Engineer: The target is an AflR-like C6 transcription factor from Aspergillus.

Target sequence: METEETCQCSMNSLQILTELRNVHTVVELGTILDLVHRVYSQGQTILQCKDCRNHPPSSFVTIPALAEQCLCLFEAICLAYGISRQNTLFDPGALAFEQPLPQFICIRSKVQLGEMEMDEEDSGVLVRMLLSCNLIKLVDLLKALREVLRSLSKDNAQSHRTGPLRTCESSVESTIRRFALFMEQIELISH

Starting minibinder: MNPRDAKKLKKIIEEPREKYGDPSDVVTLRIGDDDGEVVVAFRIEFDDDDNFTFYYISKVKKK

Structure prediction before any mutation:
């Protein structure tokens, strides 16, 4: 069973996390969308990797961490495009006492459909739909991870690995709930 | 998905704007400045029931 590290999943996740930490506070929409796509792609790779399933939960824990960083980027998109009216992802008491500094400030990017540059109103429609699509994709990724972790927990019920797997499951559940709350806030404003 | 936004997207894509584009070009969404650091592209695909899907195509770094 002793094998050298044969996959690059943990290293690749750390590279993306490092890029997210090195992103300037002021970031263009295009850069955000590229980073989010890379997080989604990495998550899918991890879920399909046999080595990660044989060495749980090290790479699996990076998925909720990366997804939560994407929420910070999505929050910046919402502010830049006037999408969210409520920034209550945190306890209202904390917001009333001290507003945390935003981690990112999104700069609007040029939006083109074919050769046509979209005006401000149409750009807003497209950005809202892209945001919704990416939120749904990340939630689906997290739910798929949850199912993988549940399956691994059953396969390891008589093993000493149950504790770490349950901790990872709890982290994933927490992240799913944060995404659900974020998406609900957007839906309320869209109504 | 906001129903008003979905209807508006359908209108934007299906009705030609004042300046004609190739219909296949109209379904390619590009985000980023022409001389910016990064341009990302998505393809918008429709099914027969007016549902839309965004597929990531590429990242282009302009220099």
């Amino acid at each position: 069973m002793e094998t050298e590290e044969t996959c690059q999943c943990s290293m690749n996740s750390l590279q993306i996390l490092t890029e997210l930490r090195n992103v300037h506070t002021v970031v263009e929409l295009g850069t955000i969308l590229d980073l989010v796509h890379r997080v989604y792609s990495q998550g899918q790779t991890i879920l399909q990797c046999k080595d990660c399933r044989n060495h749980p939960p090290s790479s699996f824990v990076t998925i909720p961490a990366l997804a939560e960083q994407c929420l910070c980027l999505f929050e910046a998109i919402c502010l830049a495009y006037g999408i969210s009216r409520q920034n209550t992802l945190f306890d209202p008491g904390a917001l009333a006492f001290e507003q945390p500094l935003p981690q990112f400030i999104c700069i609007r990017s040029k939006v083109q459909l074919g050769e046509m540059e979209m005006d401000e109103e149409d750009s807003g429609v497209l950005v809202r739909m892209l945001l919704s699509c990416n939120l749904i994709k990340l939630v689906d990724l997290l739910k798929a991870l949850r199912e993988v972790l549940r399956s691994l927990s059953k396969d390891n019920a008589q093993s000493h690995r149950t504790g770490p797997l349950r901790t990872c499951e709890s982290s994933v559940e927490s992240t799913i709930r944060r995404f659900a709350l974020f998406m609900e806030q957007i839906e309320l404003i869209s109504h | 998905m906001n129903p008003r936004d979905a209807k508006k997207l359908k209108k934007i894509i299906e009705e030609p704007r004042e300046k004609y584009g190739d219909p296949s070009d109209v379904v390619t969404l590009r985000i980023g400045d022409d001389d910016g650091e990064v341009v990302v592209a998505f393809r918008i695909e429709f099914d027969d029931d007016d549902n839309f899907t965004f597929y990531y195509i590429s990242k282009v770094k302009k220099k």

Analyst: Every structure and change in binding described here is predicted, not measured.

Engineer: Briefly, what do the binder substitutions D34->H/F42->K do to predicted binding?

Analyst: They impair it severely. The binder's loop residue D34 forms a salt bridge with target K110, and its strand residue F42 rests against target L33 and L130. The variant cannot be placed reliably. Losing the charge pair or putting lysine against leucines could each be responsible.

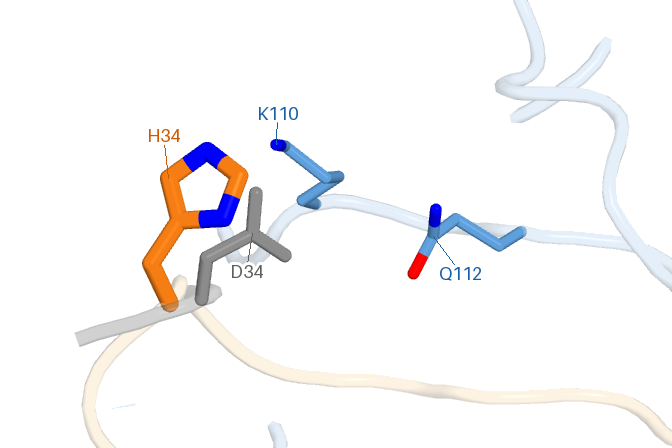
D34->H near target K110 and Q112, with the old side chain gray, the new one orange and target residues blue. Each close-up shows one of several predicted models, with close polar atoms joined by dashes; only those that persist from model to model count as bonds in the text.

Engineer: Judge T28->A/L29->V: does predicted binding drop?

Analyst: Yes, it drops. In the binder's first strand, T28 makes a backbone hydrogen bond with target G114, and L29 touches target L113 and L130. The new pose is uncertain, but valine may be too short to reach those leucines.

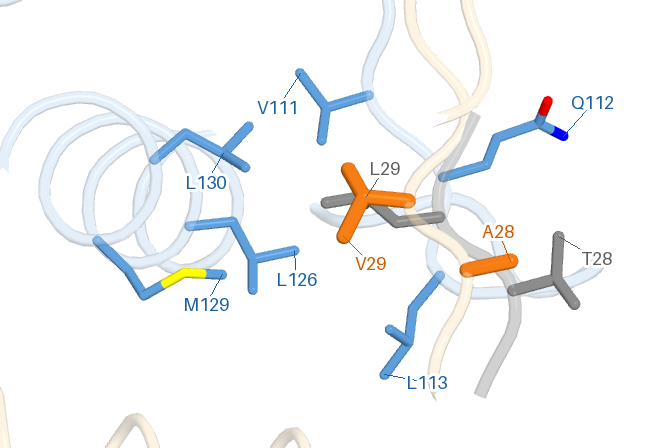
T28->A/L29->V with target L113, L126 and L130.

Engineer: Is L29->W/K59->L expected to compromise binding relative to the running best?

Analyst: No, it roughly matches it, so the starting design stays. Tryptophan keeps target L113 and trades L130 for L126 and M129. In the binder's third strand, leucine gives up K59's salt bridge with target D34 but escapes the like charge of target R38 and reaches target L33 and H37. Gains and losses may cancel.

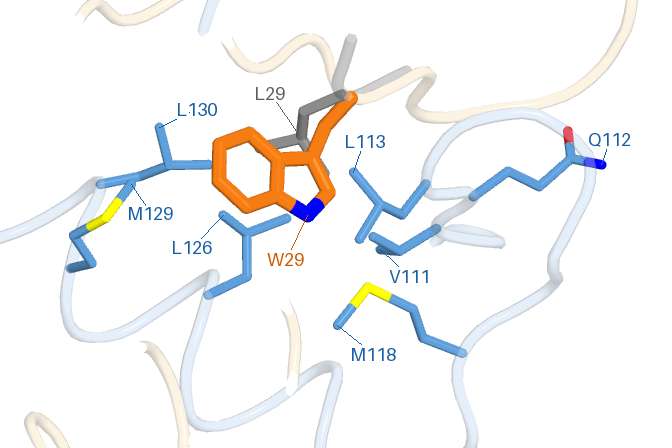
L29->W among target L113, L126, M129 and L130.

Engineer: Is E15->R predicted to give the better binder?

Analyst: Yes, predicted better, and it becomes the running best. E15, on the binder's helix, has no lasting contact with the target. Arginine lies against target M116 and forms a salt bridge with target D122. Its long stem and positive tip seem well suited to a methionine beside an acid.

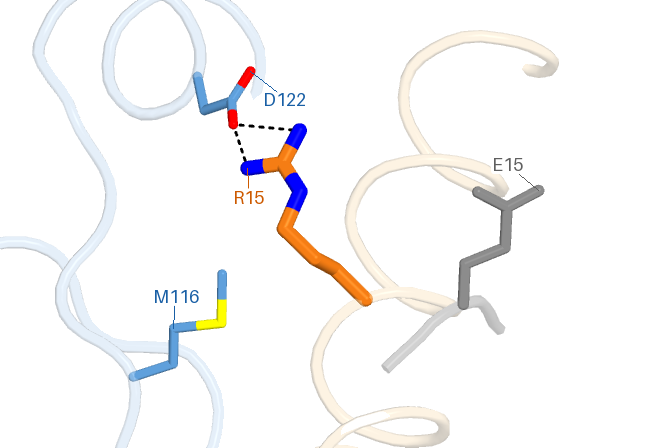
E15->R beside target M116 and D122.

Engineer: What happens to modelled binding with L9->F/L29->A?

Analyst: It weakens. On the binder's helix, phenylalanine extends L9's contact with target M129 to V125 and L126. But alanine at 29 loses target L130 and only grazes L113. The gap left in this hydrophobic patch probably outweighs anything the ring adds.

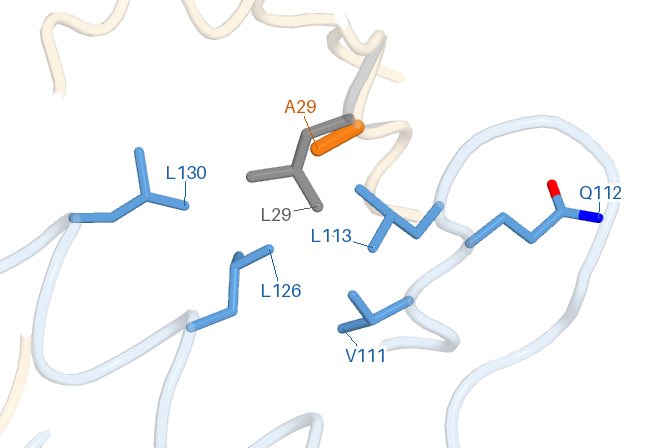
L29->A facing target L113, L126 and L130.

Engineer: With N2->R/L29->A, does predicted binding fall?

Analyst: Yes, it falls. Binder N2, in the opening loop, only brushes target E187 and S190, while arginine comes close to the like charge of target R128. Alanine again leaves the target's leucines poorly covered. Shortening L29 is a recurring suspect, though always accompanied by another substitution.

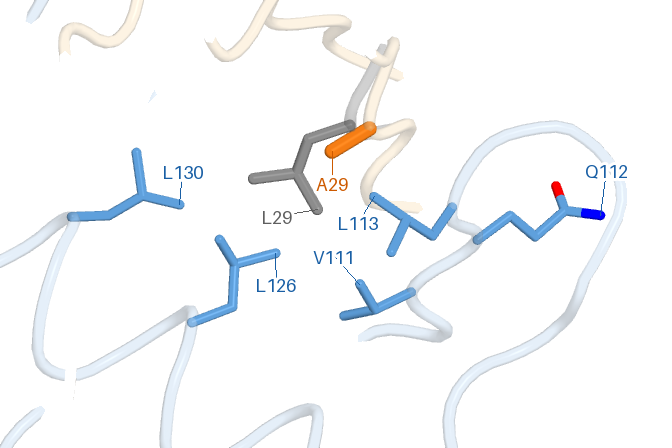
L29->A with target V111, L113, L126 and L130.

Engineer: Does Y20->F/F52->M compromise predicted binding?

Analyst: Yes, it does. Y20, on the binder's helix, touches target E115 and hydrogen-bonds to its backbone; phenylalanine keeps no stable contact. In the third strand, methionine retains F52's contact with target M129 but loses C133. Either loss could matter.

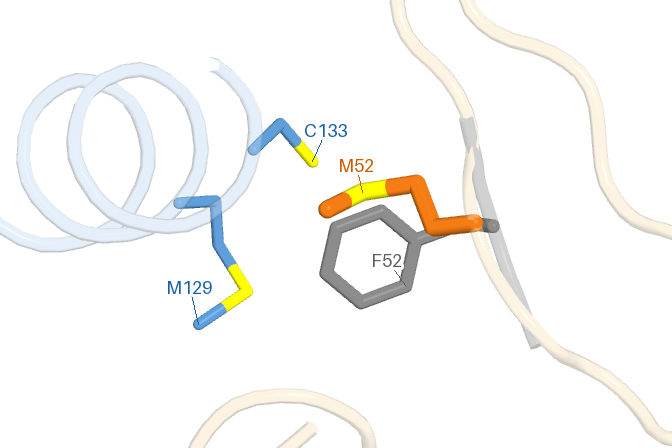
F52->M near target M129 and C133.

Engineer: Is F52->I/K59->I predicted to beat the running best?

Analyst: Yes, and both substitutions carry forward. The pose shifts, and I52 leaves target M129 and C133, so F52's contacts appear dispensable. I59 exchanges the salt bridge with target D34 for contact with target L33 and H37, while binder L29 gains target L126. Nonpolar contact may suit position 59, but the earlier pair with leucine there only tied, and neither substitution is isolated.

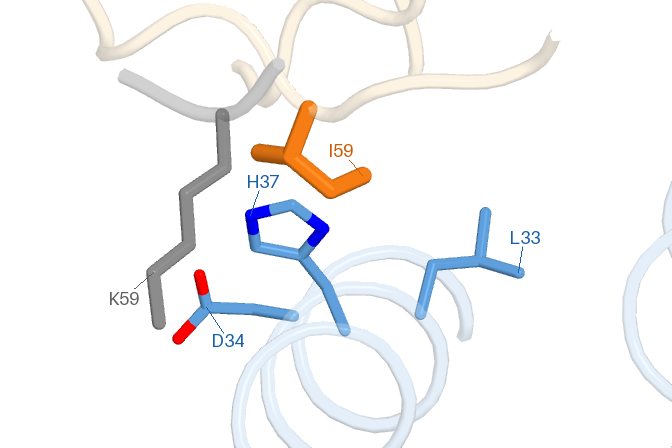
K59->I near target L33, D34 and H37, with the old binder laid onto the new pose.

Engineer: In short, F42->Y and predicted binding?

Analyst: It impairs it sharply. In the binder's second strand, tyrosine keeps F42's contact with target M129 and adds L113, while binder Y55 loses target K137. The contacts don't explain so large a drop, though the hydroxyl may be awkward to bury in this pose.

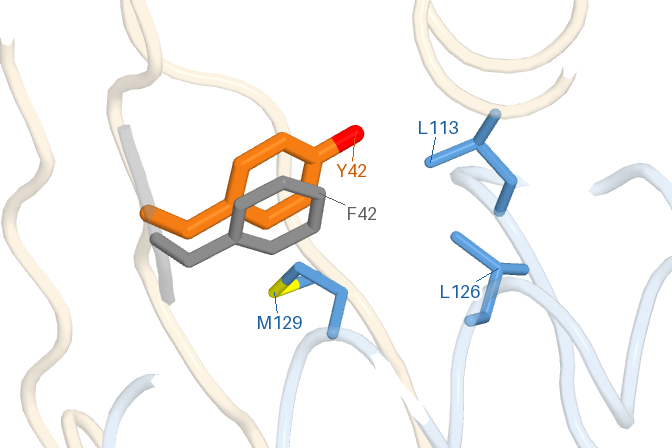
F42->Y among target L113, L126 and M129.

Engineer: Judge M1->Q/G32->I: is binding expected to drop?

Analyst: Yes, it drops. The binder's terminal M1 rests on target M129, which glutamine hardly reaches. In the first strand, isoleucine keeps G32's backbone hydrogen bond with target K110 and adds side-chain contact with K110 and Q112. The pose shifts, and binder I12 loses target V125 and L126 while gaining M118. The blame can't be divided.

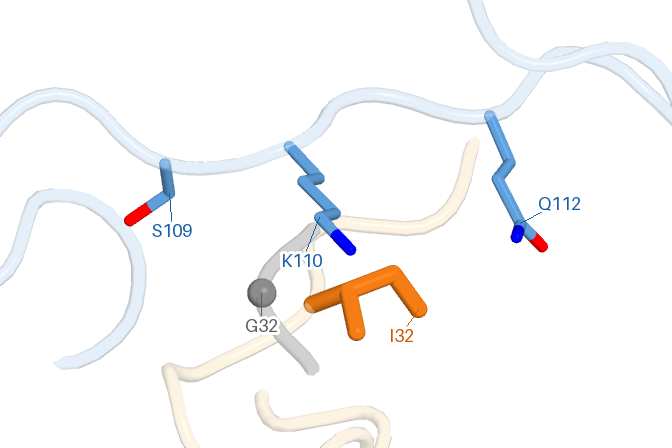
G32->I beside target S109, K110 and Q112.

Engineer: Does P16->V/F42->Y set predicted binding back?

Analyst: No, it's an improvement, and the new running best. Valine keeps P16's contact with target L113 and adds M116. The pose shifts, and residue 42 moves from target M129 to L33 and L130. Since F42->Y alone does so badly in the same design, valine makes the difference, perhaps because replacing proline lets the helix settle in a way that accommodates tyrosine.

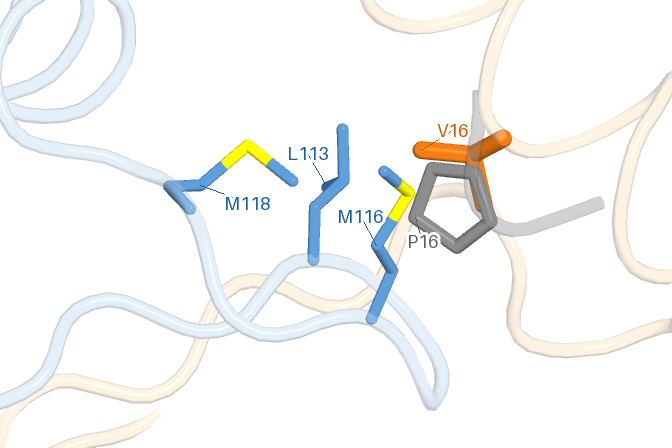
P16->V near target L113, M116 and M118, with the old binder laid onto the new pose.

Engineer: Is M1->F/R30->S predicted to be the better binder?

Analyst: No, predicted far worse. Phenylalanine extends M1's contact with target M129 to S132 and C133, and serine preserves first-strand R30's backbone hydrogen bond with target Q112. Binder I12 loses target M118, but the contacts offer no clear explanation for the size of the decline.

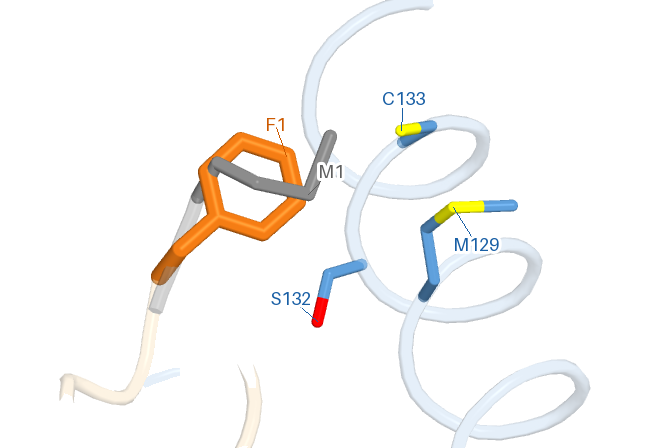
M1->F against target M129, S132 and C133.

Engineer: How does M1->R/I44->T affect modelled binding?

Analyst: It impairs it heavily, and the pose becomes unreliable. Arginine puts a charge where binder M1 meets target M129. I44, in the binder's second strand, only skims target L113 and L126, so a polar threonine might instead disturb the binder's own core.

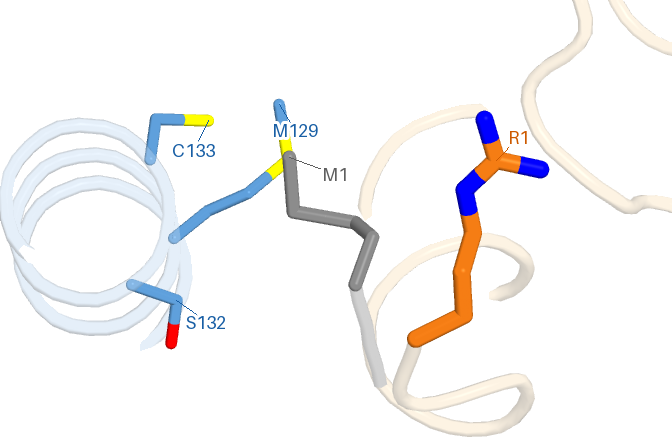
M1->R near target M129, S132 and C133.

Engineer: Take Y20->F by itself: does predicted binding drop?

Analyst: No, it holds steady, and the running best is unchanged. Both rings lie against target E115 and M116, although binder K61 loses a salt bridge with target D34. Tyrosine isn't hydrogen-bonded to the target in this pose, so its hydroxyl seems expendable.

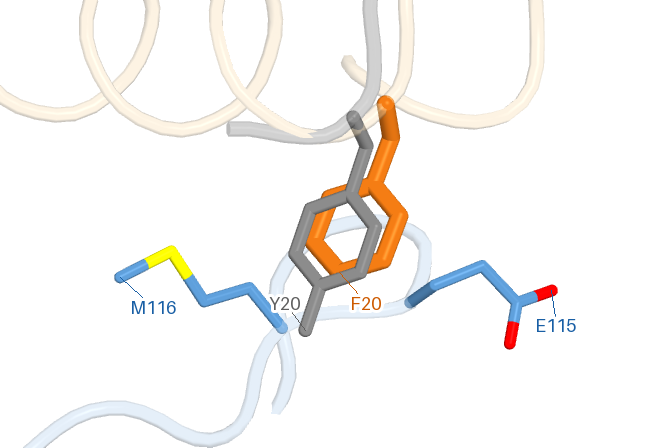
Y20->F beside target E115 and M116.

Engineer: Is Y20->F/G32->I expected to compromise binding?

Analyst: No, it improves it, and both are kept. F20 stays against target E115 and M116. I32 retains the backbone bond with target K110 and adds contact with Q112. Binder L29 gains target L113 and M129, and binder R30 gains a salt bridge with target E115. As Y20->F alone is neutral, isoleucine appears decisive here, perhaps by steadying the strand better than flexible glycine. Its earlier loss alongside M1->Q suggests that context matters.

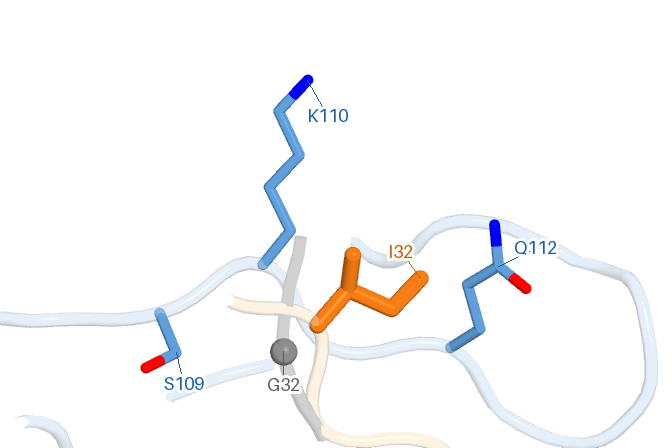
G32->I with target S109, K110 and Q112.

Engineer: Is R30->S alone predicted to bind better?

Analyst: No, predicted worse. The backbone bond with target Q112 survives, but serine cannot form the salt bridge with target E115, and binder L29 loses target M129. The charge pair probably helps. It is absent from the design that receives M1->F/R30->S, however, so arginine may also support the strand in other ways.

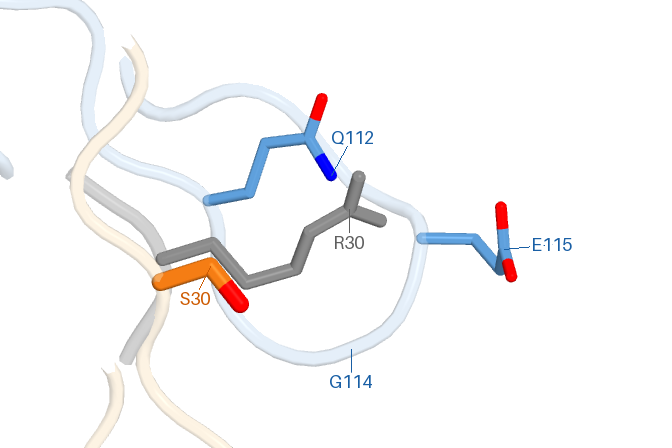
R30->S near target Q112, G114 and E115.

Engineer: Briefly, K8->Q/I12->K and predicted binding?

Analyst: They impair it greatly. On the binder's helix, glutamine loses K8's salt bridge with target E121 and scarcely meets V125. Lysine gives up I12's contacts with target M118 and V125 for a salt bridge with D122, while binder R15 loses its own bridge to that acid. The likely result is lost hydrophobic contact with no compensating charge pair.

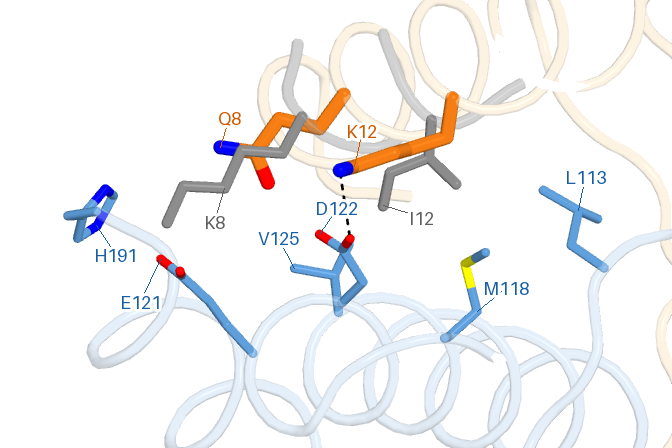
K8->Q/I12->K near target M118, E121, D122 and V125.

Engineer: Which design is best overall?

Analyst: The one carrying E15->R/P16->V/Y20->F/G32->I/F42->Y/F52->I/K59->I. It is predicted to bind far better than the start, with a confidently modelled interface.

Its sequence: MNPRDAKKLKKIIERVREKFGDPSDVVTLRIIDDDGEVVVAYRIEFDDDDNITFYYISIVKKK

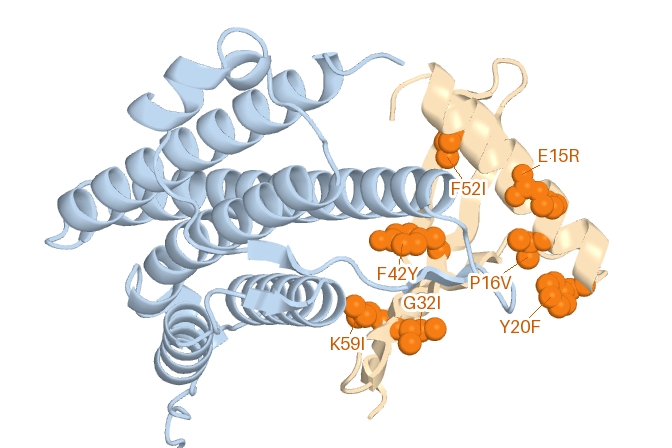
The whole final complex, with the target pale blue, the binder pale orange and side chains that differ from the start as orange spheres.

Engineer: What does this target want from a binder?

Analyst: The predictions favor a strand paired with the target's own, backed by hydrophobic side chains. Binder residues 28, 30 and 32 make backbone bonds with target G114, Q112 and K110. Position 29 appears to need at least leucine's bulk to cover target L113, L126, M129 and L130. Isoleucine can suit 32, and also 59, near target L33 and H37.

Along the binder's helix, they favor nonpolar I12 against target M118 and V125, V16 against L113 and M116, and a ring at 20. Positive side chains meet the target's acids: binder R15 with D122, R30 with E115 and, less certainly, K8 with E121.

The predictions argue against shrinking binder L29 or R30, or placing charges at hydrophobic positions 1, 12 and 42, although much of that evidence comes from paired substitutions. Every replacement of binder M1 is part of a losing pair, so methionine is the safer choice. Tyrosine at 42 is favored only together with V16, so avoid introducing it alone.